Side-chain replacements in a nanobody modelled against a Pontibacillus general stress protein

The target is a general stress protein from Pontibacillus, possibly a single domain of it: MAVTLLQNYNELKEKLAQHERVMLFKHSLTCPISSGAKEAYENYSSETETPMFMLNIQESREFSNKVAEEFGVKHESPQVLLFNGDKVTWNTSHWHIKEGALAKADQ

The starting nanobody, numbered sequentially along its chain, is: EVQLVESGGGLVQPGGSLRLSCAASDYLGDYYAVGWYRQAPGKGREFVAAIRTSGITFYADSVKGRFTISRDNSKNTVYLQMNSLRAEDTAVYYCAATSRRSLGPDYWGQGTQVTVSS

In silico complex, binder last:
């Protein structure tokens, strides 16, 4: 499935209401590490039924900060968060964002 | 195909309350989620609140603490209790239902107007 760009926190809340499991990728537009992470994230999206979303940190700083604040997860750039229901149950960041790690967490 | 009919909209003063109802032609428990969206003139539709079959609720940040979504399965109806209403809550409110396995709401009501004005 294609990765969908979310524009704001309200859109994330909508997706959490509609799906049991959700992944969110915080992508840094200015970081080469995040480009590799984006590739891994997009590659994994074709192998799962879990809805996978992203935000671009530099375009959505308030959204990115709101996620960290509301779910009690330290912000990292780049970062992937896994939601089950209304809670973050796993996250990883930087060089750890790899297809294998995503697949293991998504079990 | 479910038909959703909203009611309870109207004109109210700032600080006032309204309760919206969404009556469904099919059993609402067969849907993964039922919720409310709103659209102000000249703006896009935005998410307001939803309740899953499990009873878990979700709210847009702008309405949290002021609005409460609930469901009465015996009446096949979902409610939106709106308190402490503000001018920015003025919009057409739509009921929407999400089928299981759907990527988003599949079914929409016709909408009910809520106007918050002195």
């Amino acid at each position: 499935m294609a990765v969908t760009l979310l524009q704001n926190y309200n859109e994330l809340k909508e997706k959490l209401a509609q799906h049991e499991r959700v992944m969110l990728f915080k992508h840094s537009l200015t970081c080469p590490i995040s480009s590799g992470a984006k590739e891994a994230y997009e590659n994994y999206s074709s192998e799962t039924e879990t809805p996978m979303f992203m935000l671009n940190i530099q375009e959505s700083r308030e959204f990115s900060n709101k996620v960290a604040e509301e779910f009690g997860v330290k912000h990292e750039s780049p970062q992937v968060l896994l939601f089950n229901g209304d809670k973050v149950t796993w996250n990883t960041s930087h060089w750890h964002i790899k297809e294998g790690a995503l697949a293991k967490a998504d079990q | 195909e479910v038909q959703l009919v909203e009611s309870g909209g109207g004109l109210v003063q700032p600080g006032g309350s309204l309760r919206l109802s969404c009556a469904a032609s099919d059993y609402l428990g067969d849907y993964y989620a039922v919720g409310w969206y709103r659209q102000a003139p000249g703006k896009g539709r935005e998410f307001v609140a939803a309740i899953r079959t499990s009873g878990i609720t979700f709210y847009a940040d702008s309405v949290k603490g002021r609005f409460t979504i609930s469901r009465d399965n015996s009446k096949n109806t979902v409610y939106l209790q709106m308190n402490s209403l503000r001018a920015e809550d003025t919009a057409v409110y739509y009921c929407a239902a999400t089928s299981r396995r759907s990527l988003g709401p599949d079914y929409w009501g016709q909408g009910t107007q809520v106007t918050v004005s002195s």

All structures here are computer models, and all binding effects are predicted from them rather than measured.

The first mutant has serine in place of Tyr32 in CDR1 and glutamine in place of Pro105 in CDR3. Tyr32 rests against the target's Gln18 and His19 and hydrogen-bonds to its Glu20 backbone, while Pro105 touches Gln18. This pair tends to improve predicted binding and becomes the running best. Ser32 hydrogen-bonds to the Gln18 backbone, Gln105 makes no lasting contact, and several backbone bonds elsewhere rearrange. Neither replacement can be credited separately.

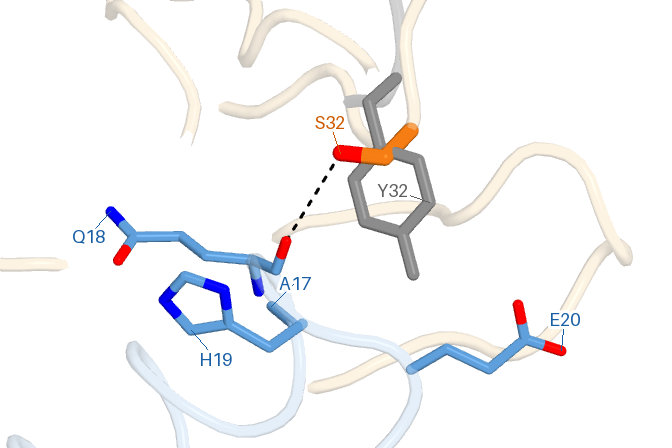
Serine in place of Tyr32 near target Gln18, His19 and Glu20, with the old side chain gray, the new one orange and target residues blue. Throughout, dashed lines are the polar contacts of just the one model drawn; some don't hold up in repeat predictions, and the text doesn't count them.

The next mutant has leucine in place of Ser32, giving up that bond to the target's Gln18. Following this replacement, the binder is predicted to bind more strongly, and the leucine is carried forward. It lies against target His19 and Glu20, while the binder's Arg100 takes over a salt bridge to Glu20 from Arg52. A medium-sized nonpolar side chain probably covers this loop better than serine.

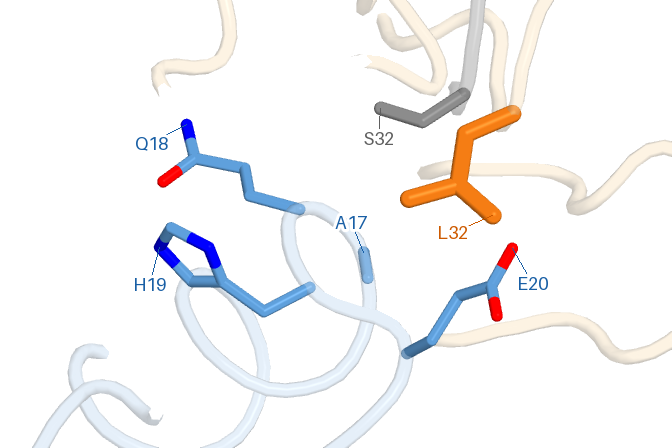
Leucine in place of Ser32, near target Gln18, His19 and Glu20.

In CDR2, phenylalanine is tried in place of Arg52, which hydrogen-bonds to the target backbone at Leu16 and His19 and touches Ala17. Taken on its own, this replacement appears to disfavor predicted binding strongly. No reliable binding arrangement emerges, plausibly because the ring cannot donate hydrogen bonds to the carbonyls at this helix end.

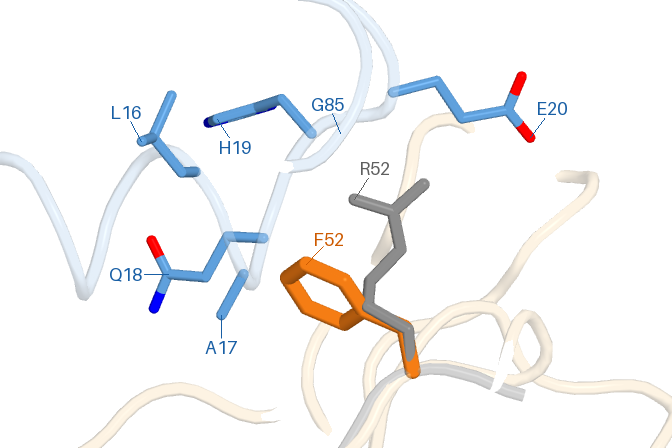
Phenylalanine in place of Arg52, overlaid on the earlier pose near target Leu16, Ala17 and His19.

Consider lysine in place of Leu32, the residue covering target His19 and Glu20. It tends to worsen predicted binding greatly. Lys32 only grazes target Gln18 and His19, and the binder's Arg100 loses its salt bridge. Despite the nearby acid, nonpolar packing seems more useful here than positive charge.

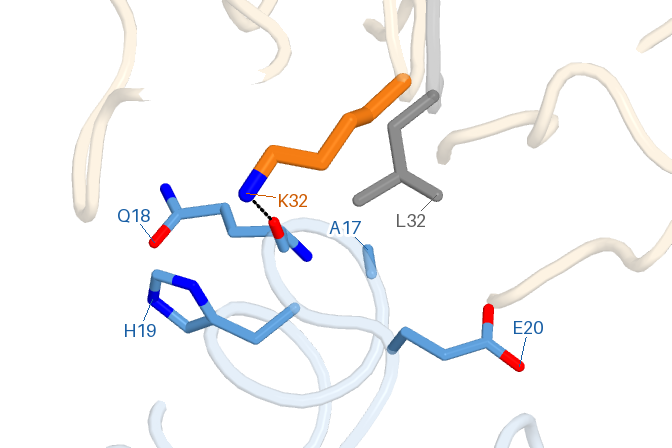
Lysine in place of Leu32, near target Gln18, His19 and Glu20.

Another mutant has tyrosine in place of Arg52, the donor to the target's Leu16 and His19 backbone. Following this replacement, modelled binding is much weaker. The model cannot place the binder with confidence, suggesting that one hydroxyl on a rigid ring cannot substitute for arginine's several donors.

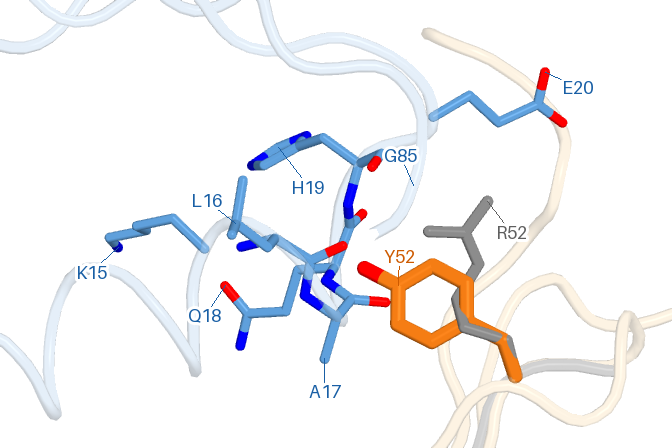
Tyrosine in place of Arg52, overlaid on the earlier pose near target Leu16, Ala17 and His19.

In CDR3, histidine goes in place of Thr98, which sits against the target's Gln18. By itself, this replacement appears to favor predicted binding, and it joins the running best. His98 still touches Gln18, but the binder's Ser102 now packs against and hydrogen-bonds to target His19, and Arg52 regains its salt bridge to target Glu20. The ring may act indirectly, by shaping CDR3.

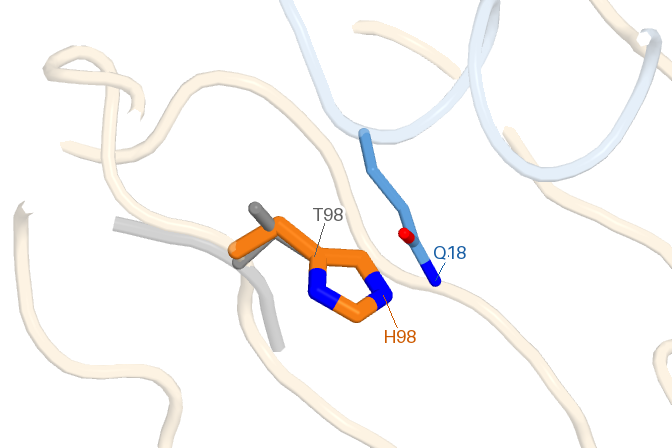
Histidine in place of Thr98, beside target Gln18.

Consider asparagine in place of His98, the ring resting on target Gln18. It tends to worsen predicted binding sharply. The Gln18 contact survives and the binder's Tyr37 gains a hydrogen bond to target Glu14, but the gains at Ser102 and Arg52 disappear. Touching Gln18 thus seems insufficient without support for the neighboring contacts.

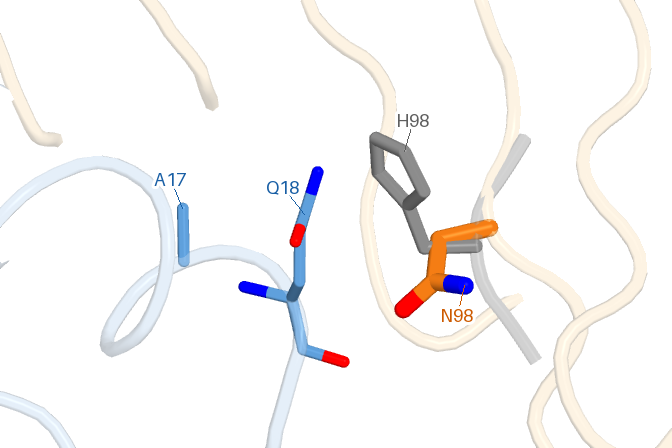
Asparagine in place of His98, near target Ala17 and Gln18.

The next mutant has valine in place of Arg52, which now bonds to the target backbone at Leu16, Ala17 and His19 and pairs with Glu20. With this replacement, the binder is expected to bind far more weakly. Its placement becomes uncertain, probably because valine lacks the reach, donors and charge for those interactions.

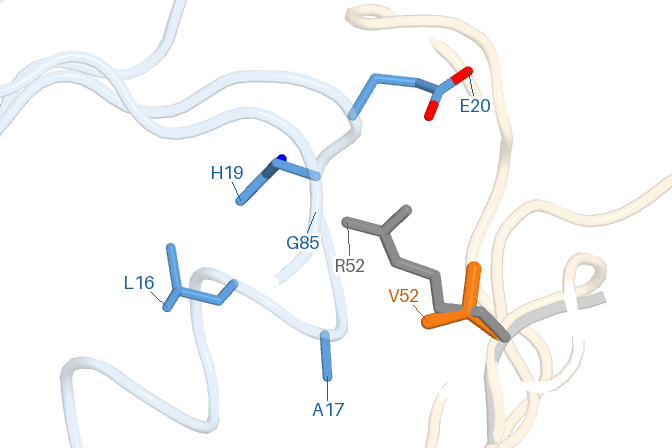
Valine in place of Arg52, overlaid on the earlier pose near target Leu16, Ala17, His19 and Glu20.

A double mutant has threonine in place of Ile56, which touches target Asp86, and leucine in place of Arg101, which has no stable target contact. Taken together, they appear to disfavor predicted binding heavily. Thr56 still meets Asp86 and Leu101 stays unengaged, but the binder's Arg52 loses its bonds to target Ala17 and Glu20, and Leu32 leaves target Gln18. The replaced residues' own contacts do not explain this.

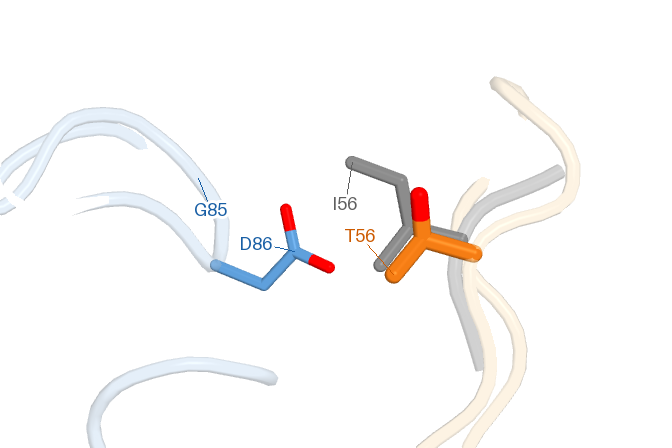
Threonine in place of Ile56, near target Gly85 and Asp86.

Consider phenylalanine in place of Arg52 together with leucine in place of Arg101; of the two arginines, only Arg52 holds the target, from Leu16 to Glu20. The pair tends to worsen predicted binding severely. No dependable pose is found. Phe52 alone did the same on an earlier design, so it is probably sufficient here.

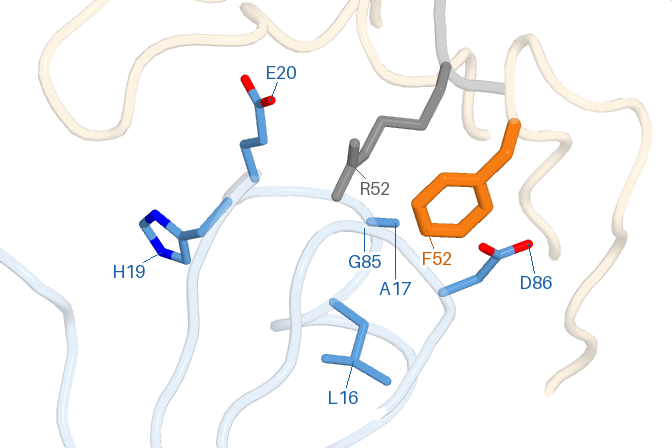
Phenylalanine in place of Arg52, near target Leu16, Ala17, His19 and Glu20.

Another mutant combines isoleucine in place of Phe58 with lysine in place of Ser102. Phe58, in CDR2, spans target Leu16, Ala17 and Asp86, while Ser102 bonds to target His19 and touches Pro51. Following these replacements, computed binding is much weaker. Ile58 trades Asp86 for target Lys13, Lys102 touches only target Glu49, and the binder's Leu103 loses its packing. Either replacement could be responsible.

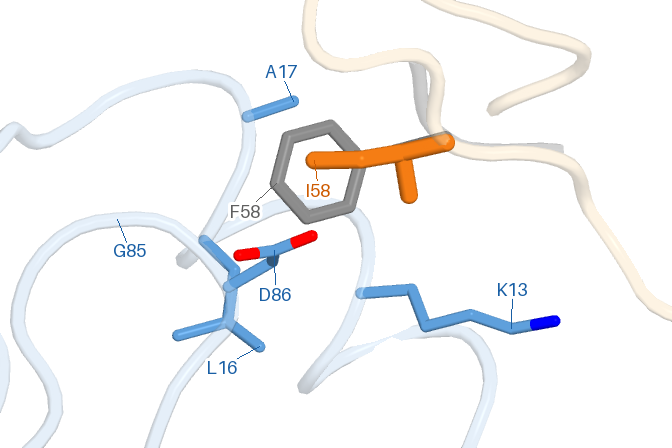
Isoleucine in place of Phe58, near target Lys13, Leu16, Ala17 and Asp86.

Tyrosine in place of Phe58 is then paired with arginine in place of His98, changing the rings that touch target Leu16, Ala17 and Asp86, and Gln18, respectively. Taken as a pair, they appear to disfavor predicted binding strongly. Tyr58 bonds to the Leu16 backbone and Arg98 to the Gln18 backbone, but the Asp86 contact goes, as do Ser102's hold on target His19 and Arg52's bond to Ala17. The new bonds apparently do not repay these losses.

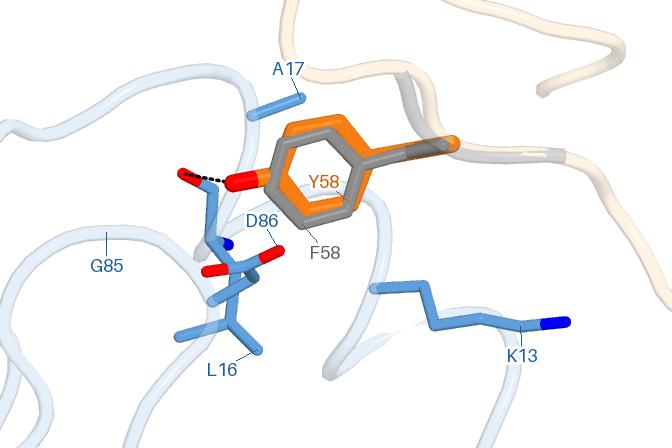
Tyrosine in place of Phe58, near target Leu16, Ala17 and Asp86.

Consider aspartate in place of Arg100, a CDR3 residue that now only brushes target Glu20. It tends to worsen predicted binding. Asp100 finds no lasting partner, and the binder's Ser102 parts from target His19 and Pro51. Negative charge near Glu20 may push the loop away.

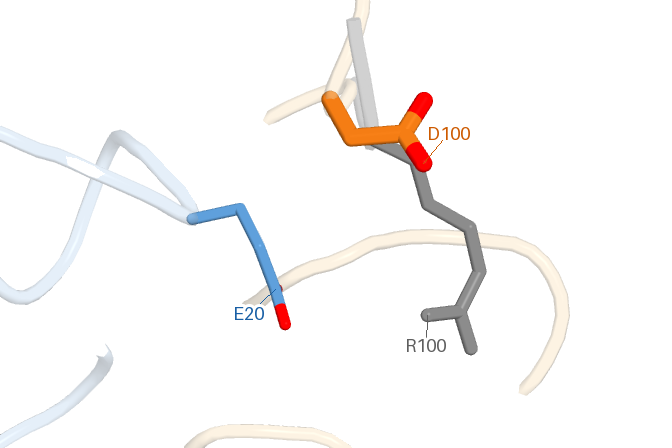
Aspartate in place of Arg100, near target Glu20.

Further along CDR3, tyrosine goes in place of Leu103, which lies against target Met1 and Glu49. Following this replacement, the binder is predicted to bind about as strongly as before, and the running best keeps leucine. Tyr103 retains both contacts, although Arg52 loses its salt bridge. This site seems to have room for a ring without rewarding it.

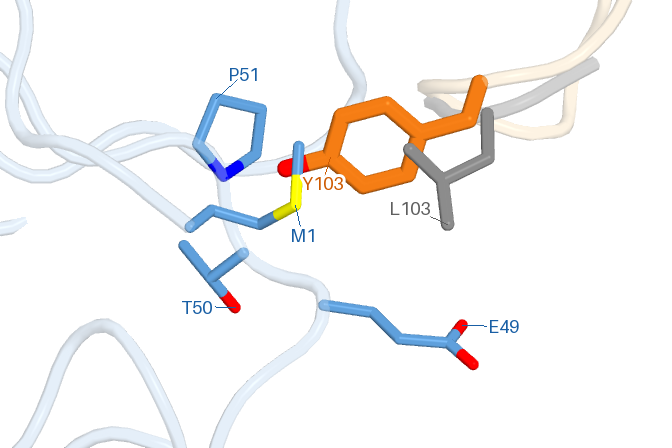
Tyrosine in place of Leu103, near target Met1 and Glu49.

Back in CDR1, glutamate is tried in place of Leu32, which now covers target Gln18, His19 and Glu20. Taken on its own, it appears to disfavor predicted binding greatly. Glu32 hydrogen-bonds to the Glu20 backbone but sits close to that residue's negative charge, and the binder's Ser102 shifts from target His19 to Glu49. Repulsion and lost packing are the likely causes.

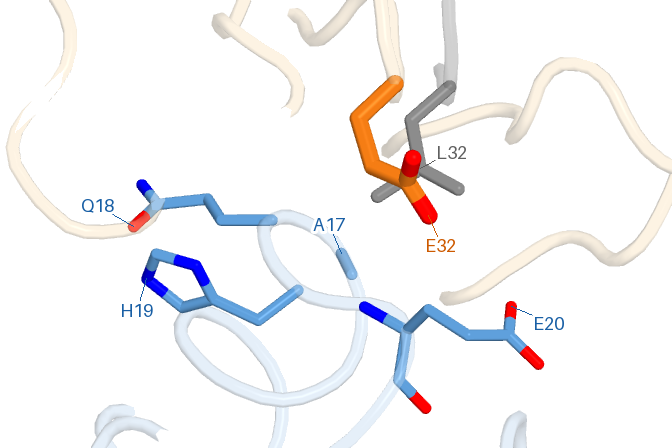
Glutamate in place of Leu32, near target Gln18, His19 and Glu20.

Consider leucine in place of Phe58, the ring bridging target Leu16, Ala17 and Asp86. It tends to worsen predicted binding. Leu58 keeps Leu16 and Ala17 but misses Asp86, and the binder's Arg52 loses its bonds to Ala17 and target Glu20. Phenylalanine may both fill this site and brace the arginine, since every substitute tried here is accompanied by loss of the Arg52 bond to Ala17.

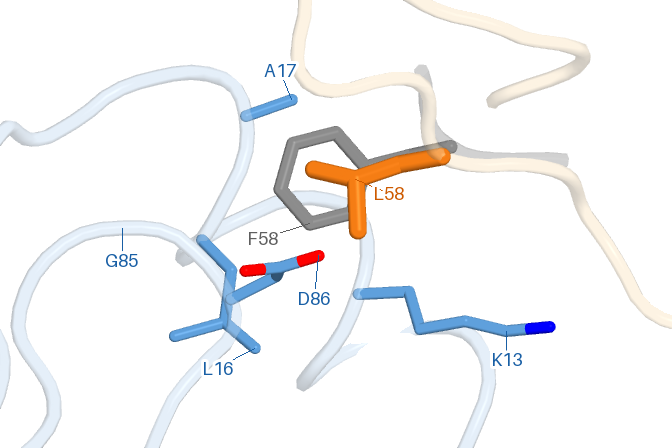
Leucine in place of Phe58, near target Leu16, Ala17 and Asp86.

A further mutant has leucine in place of Arg52, removing the bonds to target Leu16, Ala17, His19 and Glu20. Following this replacement, predicted binding is far weaker. The binder adopts a different pose, with Leu52 only skimming target Leu29 and Gln58, which suggests that the arginine anchors the original orientation.

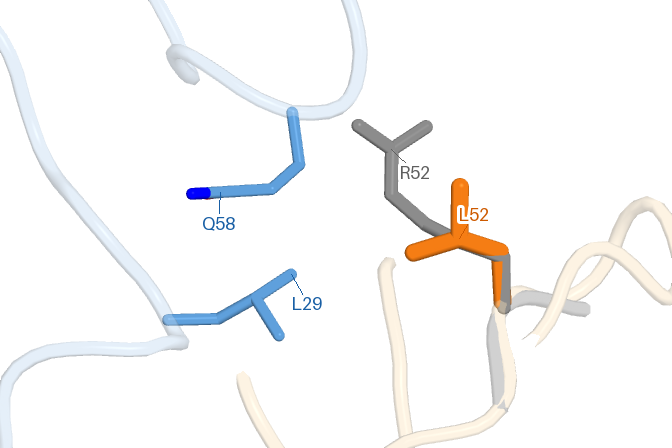
Leucine in place of Arg52, with the old binder overlaid on the new pose near target Leu29 and Gln58.

The best design overall has leucine in place of Tyr32, histidine in place of Thr98 and glutamine in place of Pro105. Its interface is modelled with confidence, and it is predicted to bind far better than the start. Its sequence is: EVQLVESGGGLVQPGGSLRLSCAASDYLGDYLAVGWYRQAPGKGREFVAAIRTSGITFYADSVKGRFTISRDNSKNTVYLQMNSLRAEDTAVYYCAAHSRRSLGQDYWGQGTQVTVSS

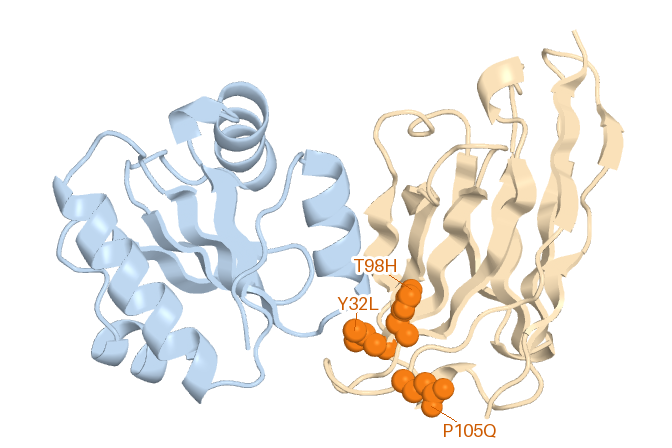
The final complex, with the target pale blue, the binder pale orange and the side chains that differ from the start as orange spheres.

The predictions favor a binder that grips the target's helix end and adjoining loop, from Leu16 to Glu20. They most consistently favor arginine at binder position 52, for backbone hydrogen bonds and a salt bridge. Around it they favor nonpolar leucine at 32, phenylalanine at 58 reaching target Asp86, and histidine at 98, which seems to help Ser102 meet target His19. Position 103 accepts leucine or tyrosine. The binder's Tyr37, Phe47, Tyr59 and Asp61 also contact the target helix, but their importance is untested. The predictions argue against nonpolar or aromatic residues at 52, either charge at 32, leucine at 58, asparagine at 98 and an acid at 100.